Biochemist: Which surface does this nanobody cover on its target, a phage protein from an Omnitrophica bacterium?

Target: MGIRKIINKFSVGKQKNAFYAVVKCSDCGEEVRVRIESSSDFQAEYDKNNPEHCYTIKKEIIGKNCYNLMKISLALTREARLLFADTQDCEFIAFKRETEHAT

Starting nanobody: EVQLVESGGGQVETGGSLRLSCQASGSVSSIELIAWFRQRPGKEREFVATIDASSGTTTYGSSVKGRFTISRDNAKSTVYLQMNSLKPEDTAVYYCYAQTESGSSWGQGTQVTVSS

Structural biologist: Mostly strands, carrying the target's hydrophobic I61, I62, Y67 and L69 and charged R35, K59 and E60, plus K64 in a loop. Numbering is sequential along each chain, not an antibody scheme. The structures are predicted, and every binding outcome is computed from them rather than measured.

Biochemist: The first design puts D52K/T59I into CDR2. What happens?

Structural biologist: D52 grazes target K64, and T59 rests on target Y67. Predicted binding is reduced, so the starting design remains our reference, the best so far. No reliable pose emerges to explain why.

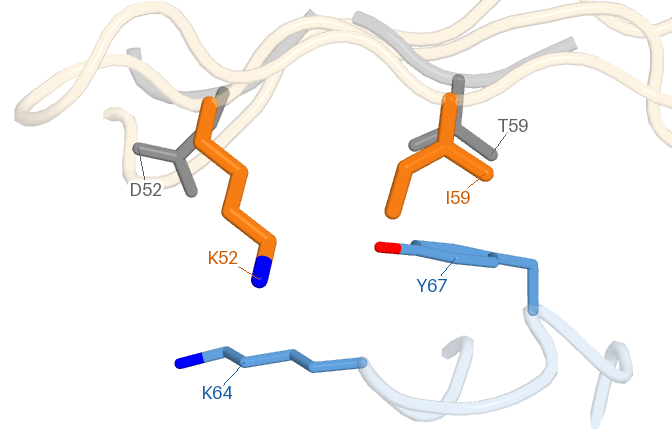
D52K/T59I near target K64 and Y67, with old side chains gray, new ones orange and target residues blue. Each close-up shows one of several predicted models, with close polar atoms joined by dashes; the discussion ignores those that don't recur across predictions.

Biochemist: What about Y97F, in CDR3?

Structural biologist: Y97 lies against target I62 and hydrogen-bonds to its backbone. Predicted binding is improved, making this the reference. F97 gives up that bond but contacts target I61, I62 and L69, a greasy patch that probably prefers a ring without the hydroxyl.

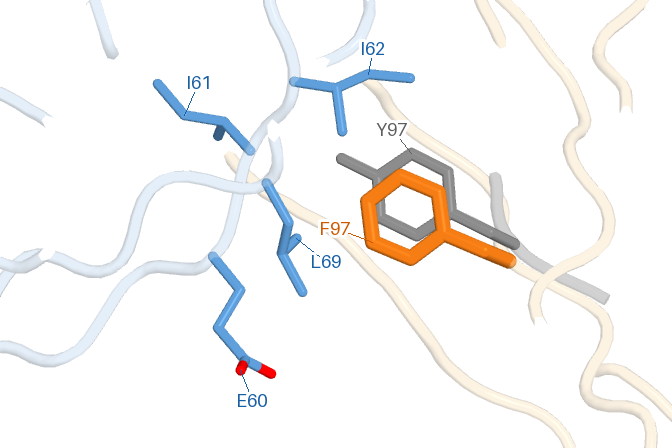
Y97F with target E60, I61, I62 and L69.

Biochemist: And L33V/G103V?

Structural biologist: L33 in CDR1 contacts target I62, while G103 in CDR3 skims target K59, E60 and I61. The pair comes out far behind in the prediction. V33 still meets I62 and V103 just brushes K59, so the contacts single out neither substitution.

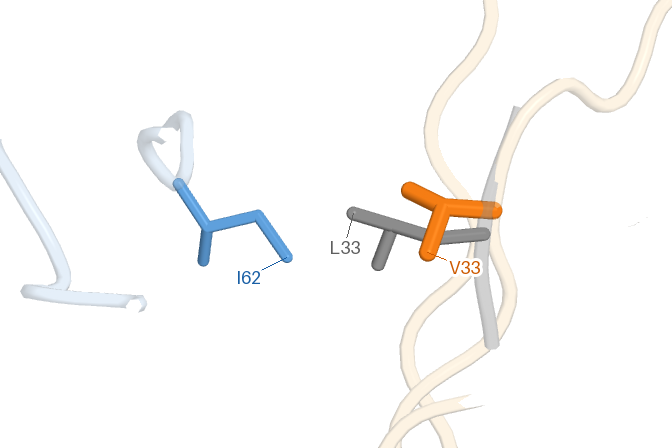
L33V beside target I62.

Biochemist: How does T50W fare in CDR2?

Structural biologist: T50 sits against target Y67. The substitution is predicted to be very harmful. W50 loses Y67 and hardly reaches target K64, although binder F47 picks up target I62. Tryptophan may be too bulky here.

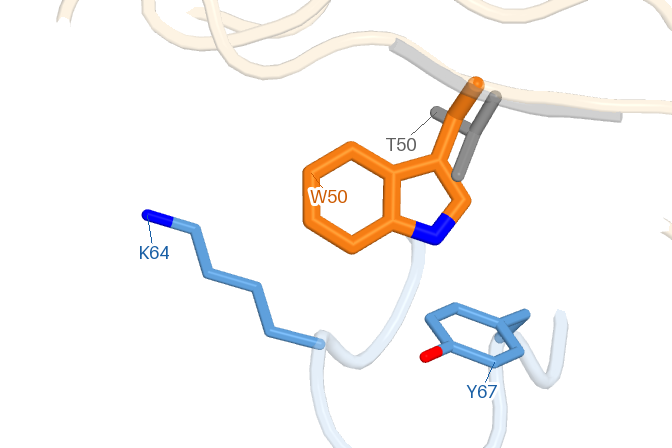
T50W with target K64 and Y67.

Biochemist: What does G103V do alone?

Structural biologist: It replaces the glycine lying lightly against target K59, E60 and I61, and predicted binding is greatly reduced. Valine retains only a faint touch on K59. Perhaps the loop needs glycine's small size or backbone freedom. This substitution could account for the L33V/G103V result.

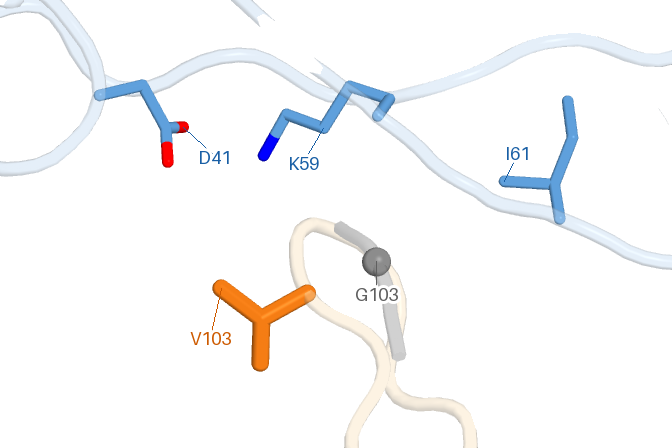
G103V with target D41, K59 and I61.

Biochemist: And next door, S104A?

Structural biologist: S104 hydrogen-bonds to the backbone of target E60. Alanine is predicted to be beneficial and joins the reference. It nestles against E60 and bonds backbone to backbone, which apparently outweighs lost packing of binder F37 and F97 on target L69, and binder E101 on target R35.

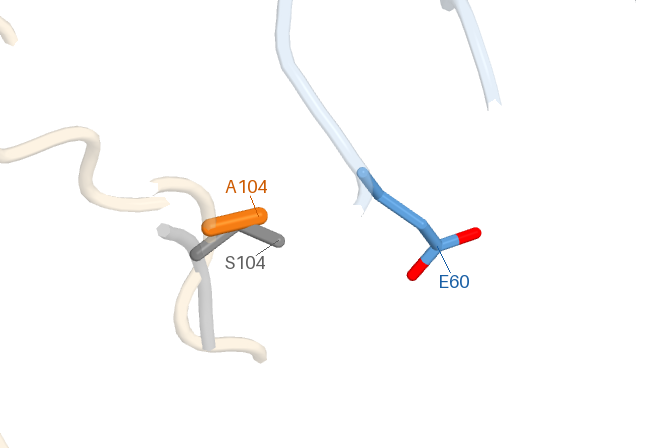
S104A beside target E60.

Biochemist: What comes of F97G/S102W?

Structural biologist: F97 leans on target I62, and the backbone of S102 hydrogen-bonds to target K59. This design comes out far ahead in the prediction and becomes the reference. G97 scarcely reaches I62, but W102 keeps the bond and spreads over target R35, I36 and E37. Binder L33, E101 and A104 gain packing on target K64, R35 and I62, respectively. The broad indole plausibly adds buried surface, though neither substitution can take the credit separately.

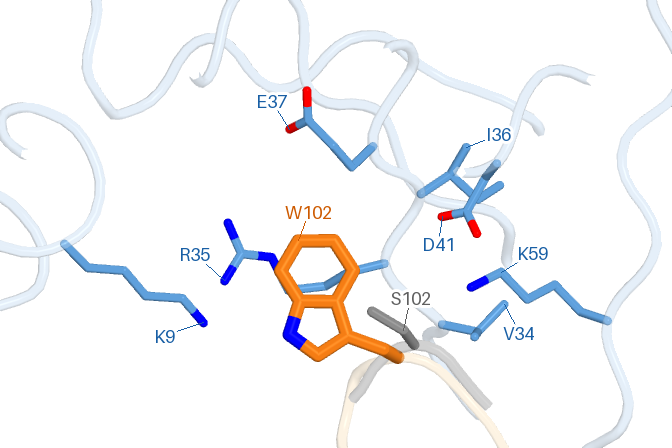
S102W with target residues including R35, I36, E37 and K59.

Biochemist: Then G97V/G103Y?

Structural biologist: Both glycines make only glancing contact, G97 with target I62 and G103 with target V34 and E60. The design is far inferior by the score. V97 packs against I62, Y103 grazes target K59, and the pose shifts. Binder R45 forms a salt bridge with target E60 but nears the like-charged target K71. Binder A104 loses its hold on E60, and binder L33 leaves target K64. Given G103V, I suspect the tyrosine.

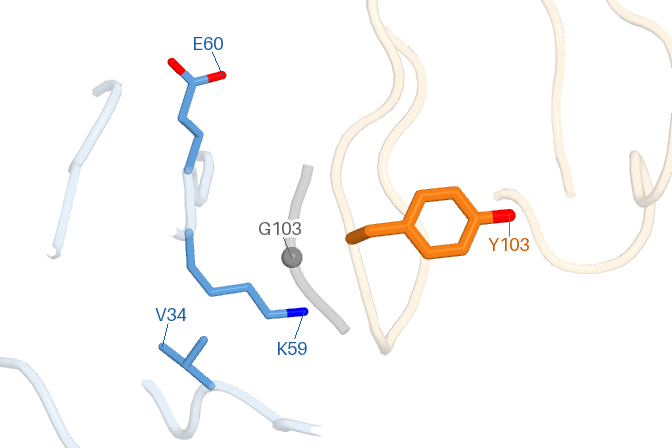
G103Y with target V34, K59 and E60.

Biochemist: How about A53S/G97Y?

Structural biologist: A53 in CDR2 has no consistent target contact, and G97 just brushes target I62. The pair is predicted to be deleterious. S53 finds no steady partner either. Y97 contacts I62 and bonds to its backbone, while binder A104 and W106 lose their packing there. The ring may displace them, but its effect is not isolated.

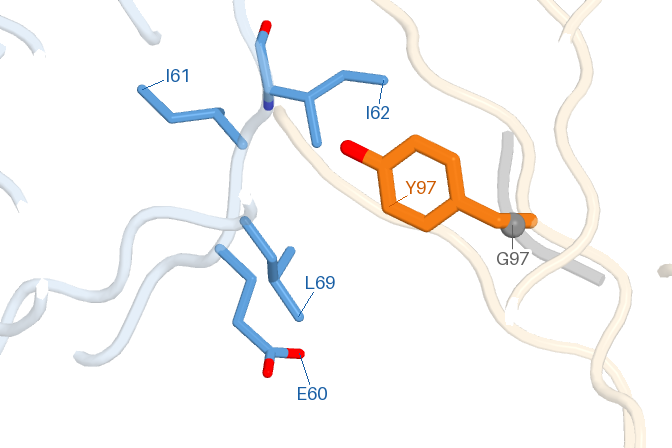
G97Y with target E60, I61, I62 and L69.

Biochemist: What happens with G103D?

Structural biologist: G103 lightly touches target V34 and E60. With aspartate, predicted binding is sharply reduced. D103 packs and forms a salt bridge with target K59, but binder W102 loses its bond to that lysine, and binder E101 loses its backbone bond and salt bridge to target R35. The new charge pair seems to come at the expense of the loop's fit.

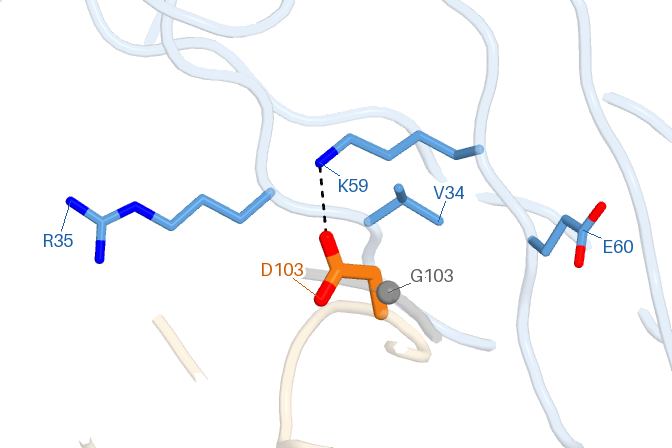
G103D with target V34, R35, K59 and E60.

Biochemist: And E32D, in CDR1?

Structural biologist: E32 lies against target K64 in a salt bridge. The substitution is predicted to be neutral, and the reference stays. D32 preserves both interactions, suggesting that either acid can reach.

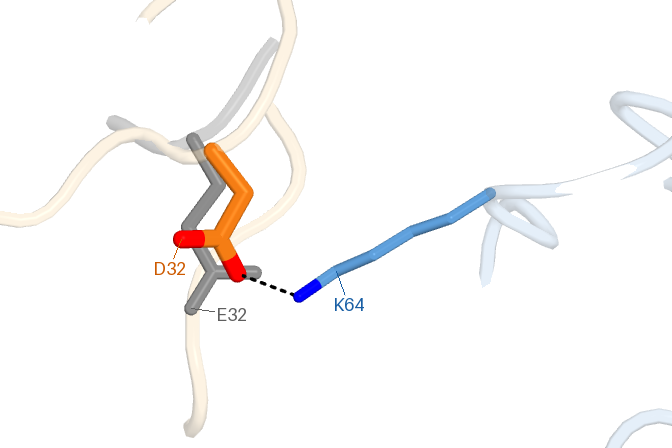
E32D beside target K64.

Biochemist: What about E101D/G103A?

Structural biologist: E101 holds target R35 through packing, a salt bridge and a bond between backbones, while G103 skims target V34 and E60. This design falls far behind in the prediction. D101 keeps only the salt bridge, and A103 presses on target K59. Either substitution might unsettle the loop.

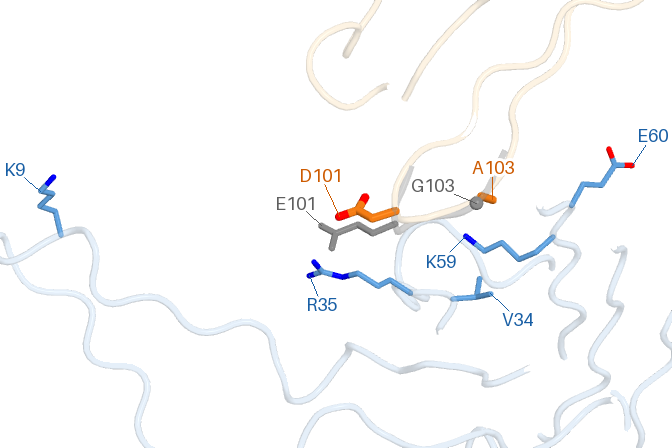
E101D/G103A with target K9, V34, R35, K59 and E60.

Biochemist: How does T59I do by itself?

Structural biologist: In the reference, T59 both rests on target Y67 and hydrogen-bonds to it. Predicted binding is essentially unchanged. Isoleucine keeps the packing without the bond. That casts suspicion on D52K in the first design, although the background differs.

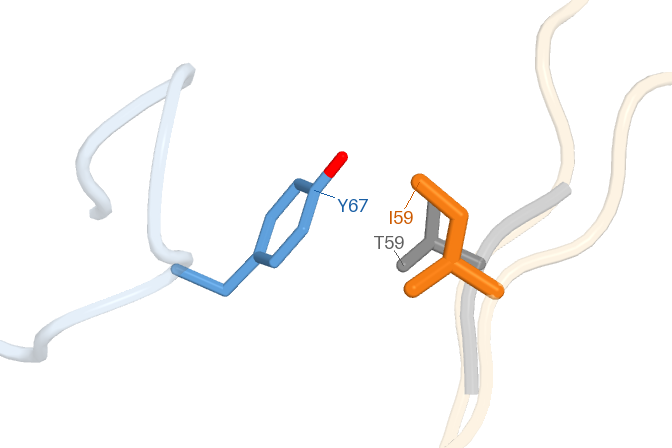
T59I beside target Y67.

Biochemist: And the larger T59W?

Structural biologist: It replaces the same threonine on target Y67 and is predicted to be harmless, with no clear gain. W59 still contacts Y67, so there appears to be room for bulk.

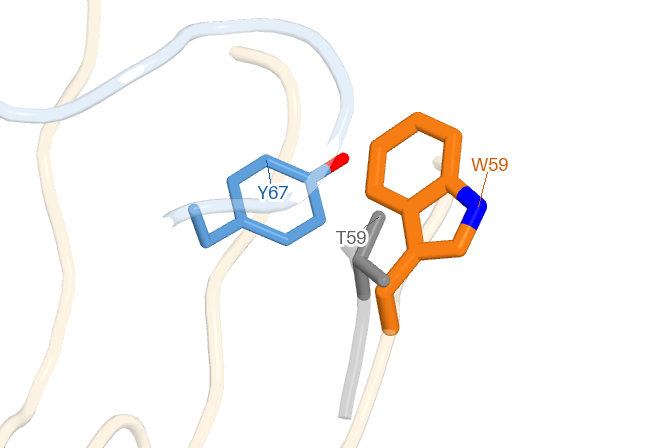
T59W beside target Y67.

Biochemist: What of T59V?

Structural biologist: This swaps the hydroxyl of threonine, the hydrogen-bond partner of target Y67, for a methyl. The design comes out about level in the prediction. V59 also lies against Y67, so packing seems sufficient. The reference keeps threonine.

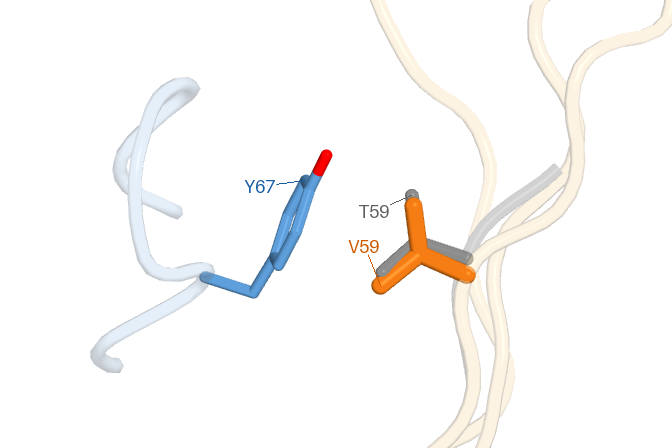
T59V beside target Y67.

Biochemist: And G103A alone?

Structural biologist: It adds a methyl where glycine grazes target V34 and E60, and is predicted to be strongly deleterious. A103 contacts target K59, which does not explain the drop. Since valine and aspartate fare similarly, I infer a need for glycine's backbone conformation or close approach.

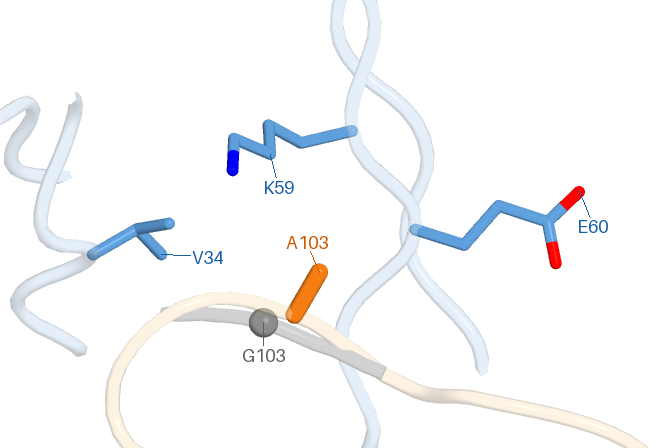
G103A with target V34, K59 and E60.

Biochemist: Which design is best overall?

Structural biologist: The one carrying Y97G/S102W/A at no other change than S104A, that is, Y97G/S102W/S104A. It is far superior to the start by the score, with a confidently predicted interface.

Its sequence: EVQLVESGGGQVETGGSLRLSCQASGSVSSIELIAWFRQRPGKEREFVATIDASSGTTTYGSSVKGRFTISRDNAKSTVYLQMNSLKPEDTAVYYCGAQTEWGASWGQGTQVTVSS

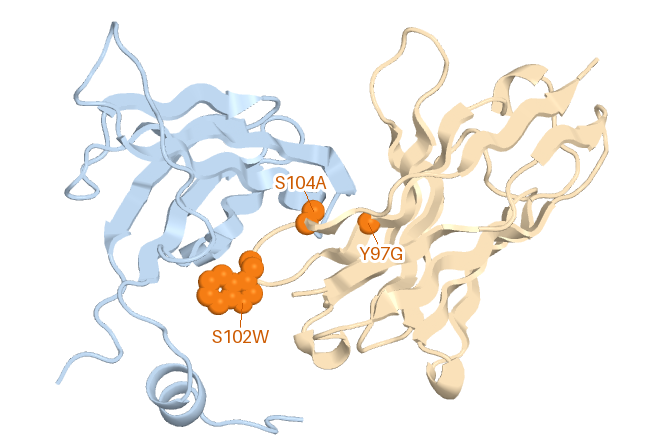
The final complex, with the target pale blue, the binder pale orange and the positions of Y97G/S102W/S104A as orange spheres.

Biochemist: So what does this target want from a binder?

Structural biologist: The predictions favor a CDR3 fitted closely against the target's strands: glutamate at 101 for target R35, glycine at 103, and a small alanine at 104 against target E60. They favor tryptophan at 102, covering target R35 to E37, in combination with glycine at 97.

Binder L33, F37, Q99 and W106 surround target I62, while binder F47, T50 and T59 cover target Y67. Position 59 tolerates varied hydrophobic side chains, and either acid at 32 suits target K64.

The predictions argue against replacing binder G103, even to gain a salt bridge, and against tryptophan at 50. More tentatively, they disfavor tyrosine at 97 and lysine at 52.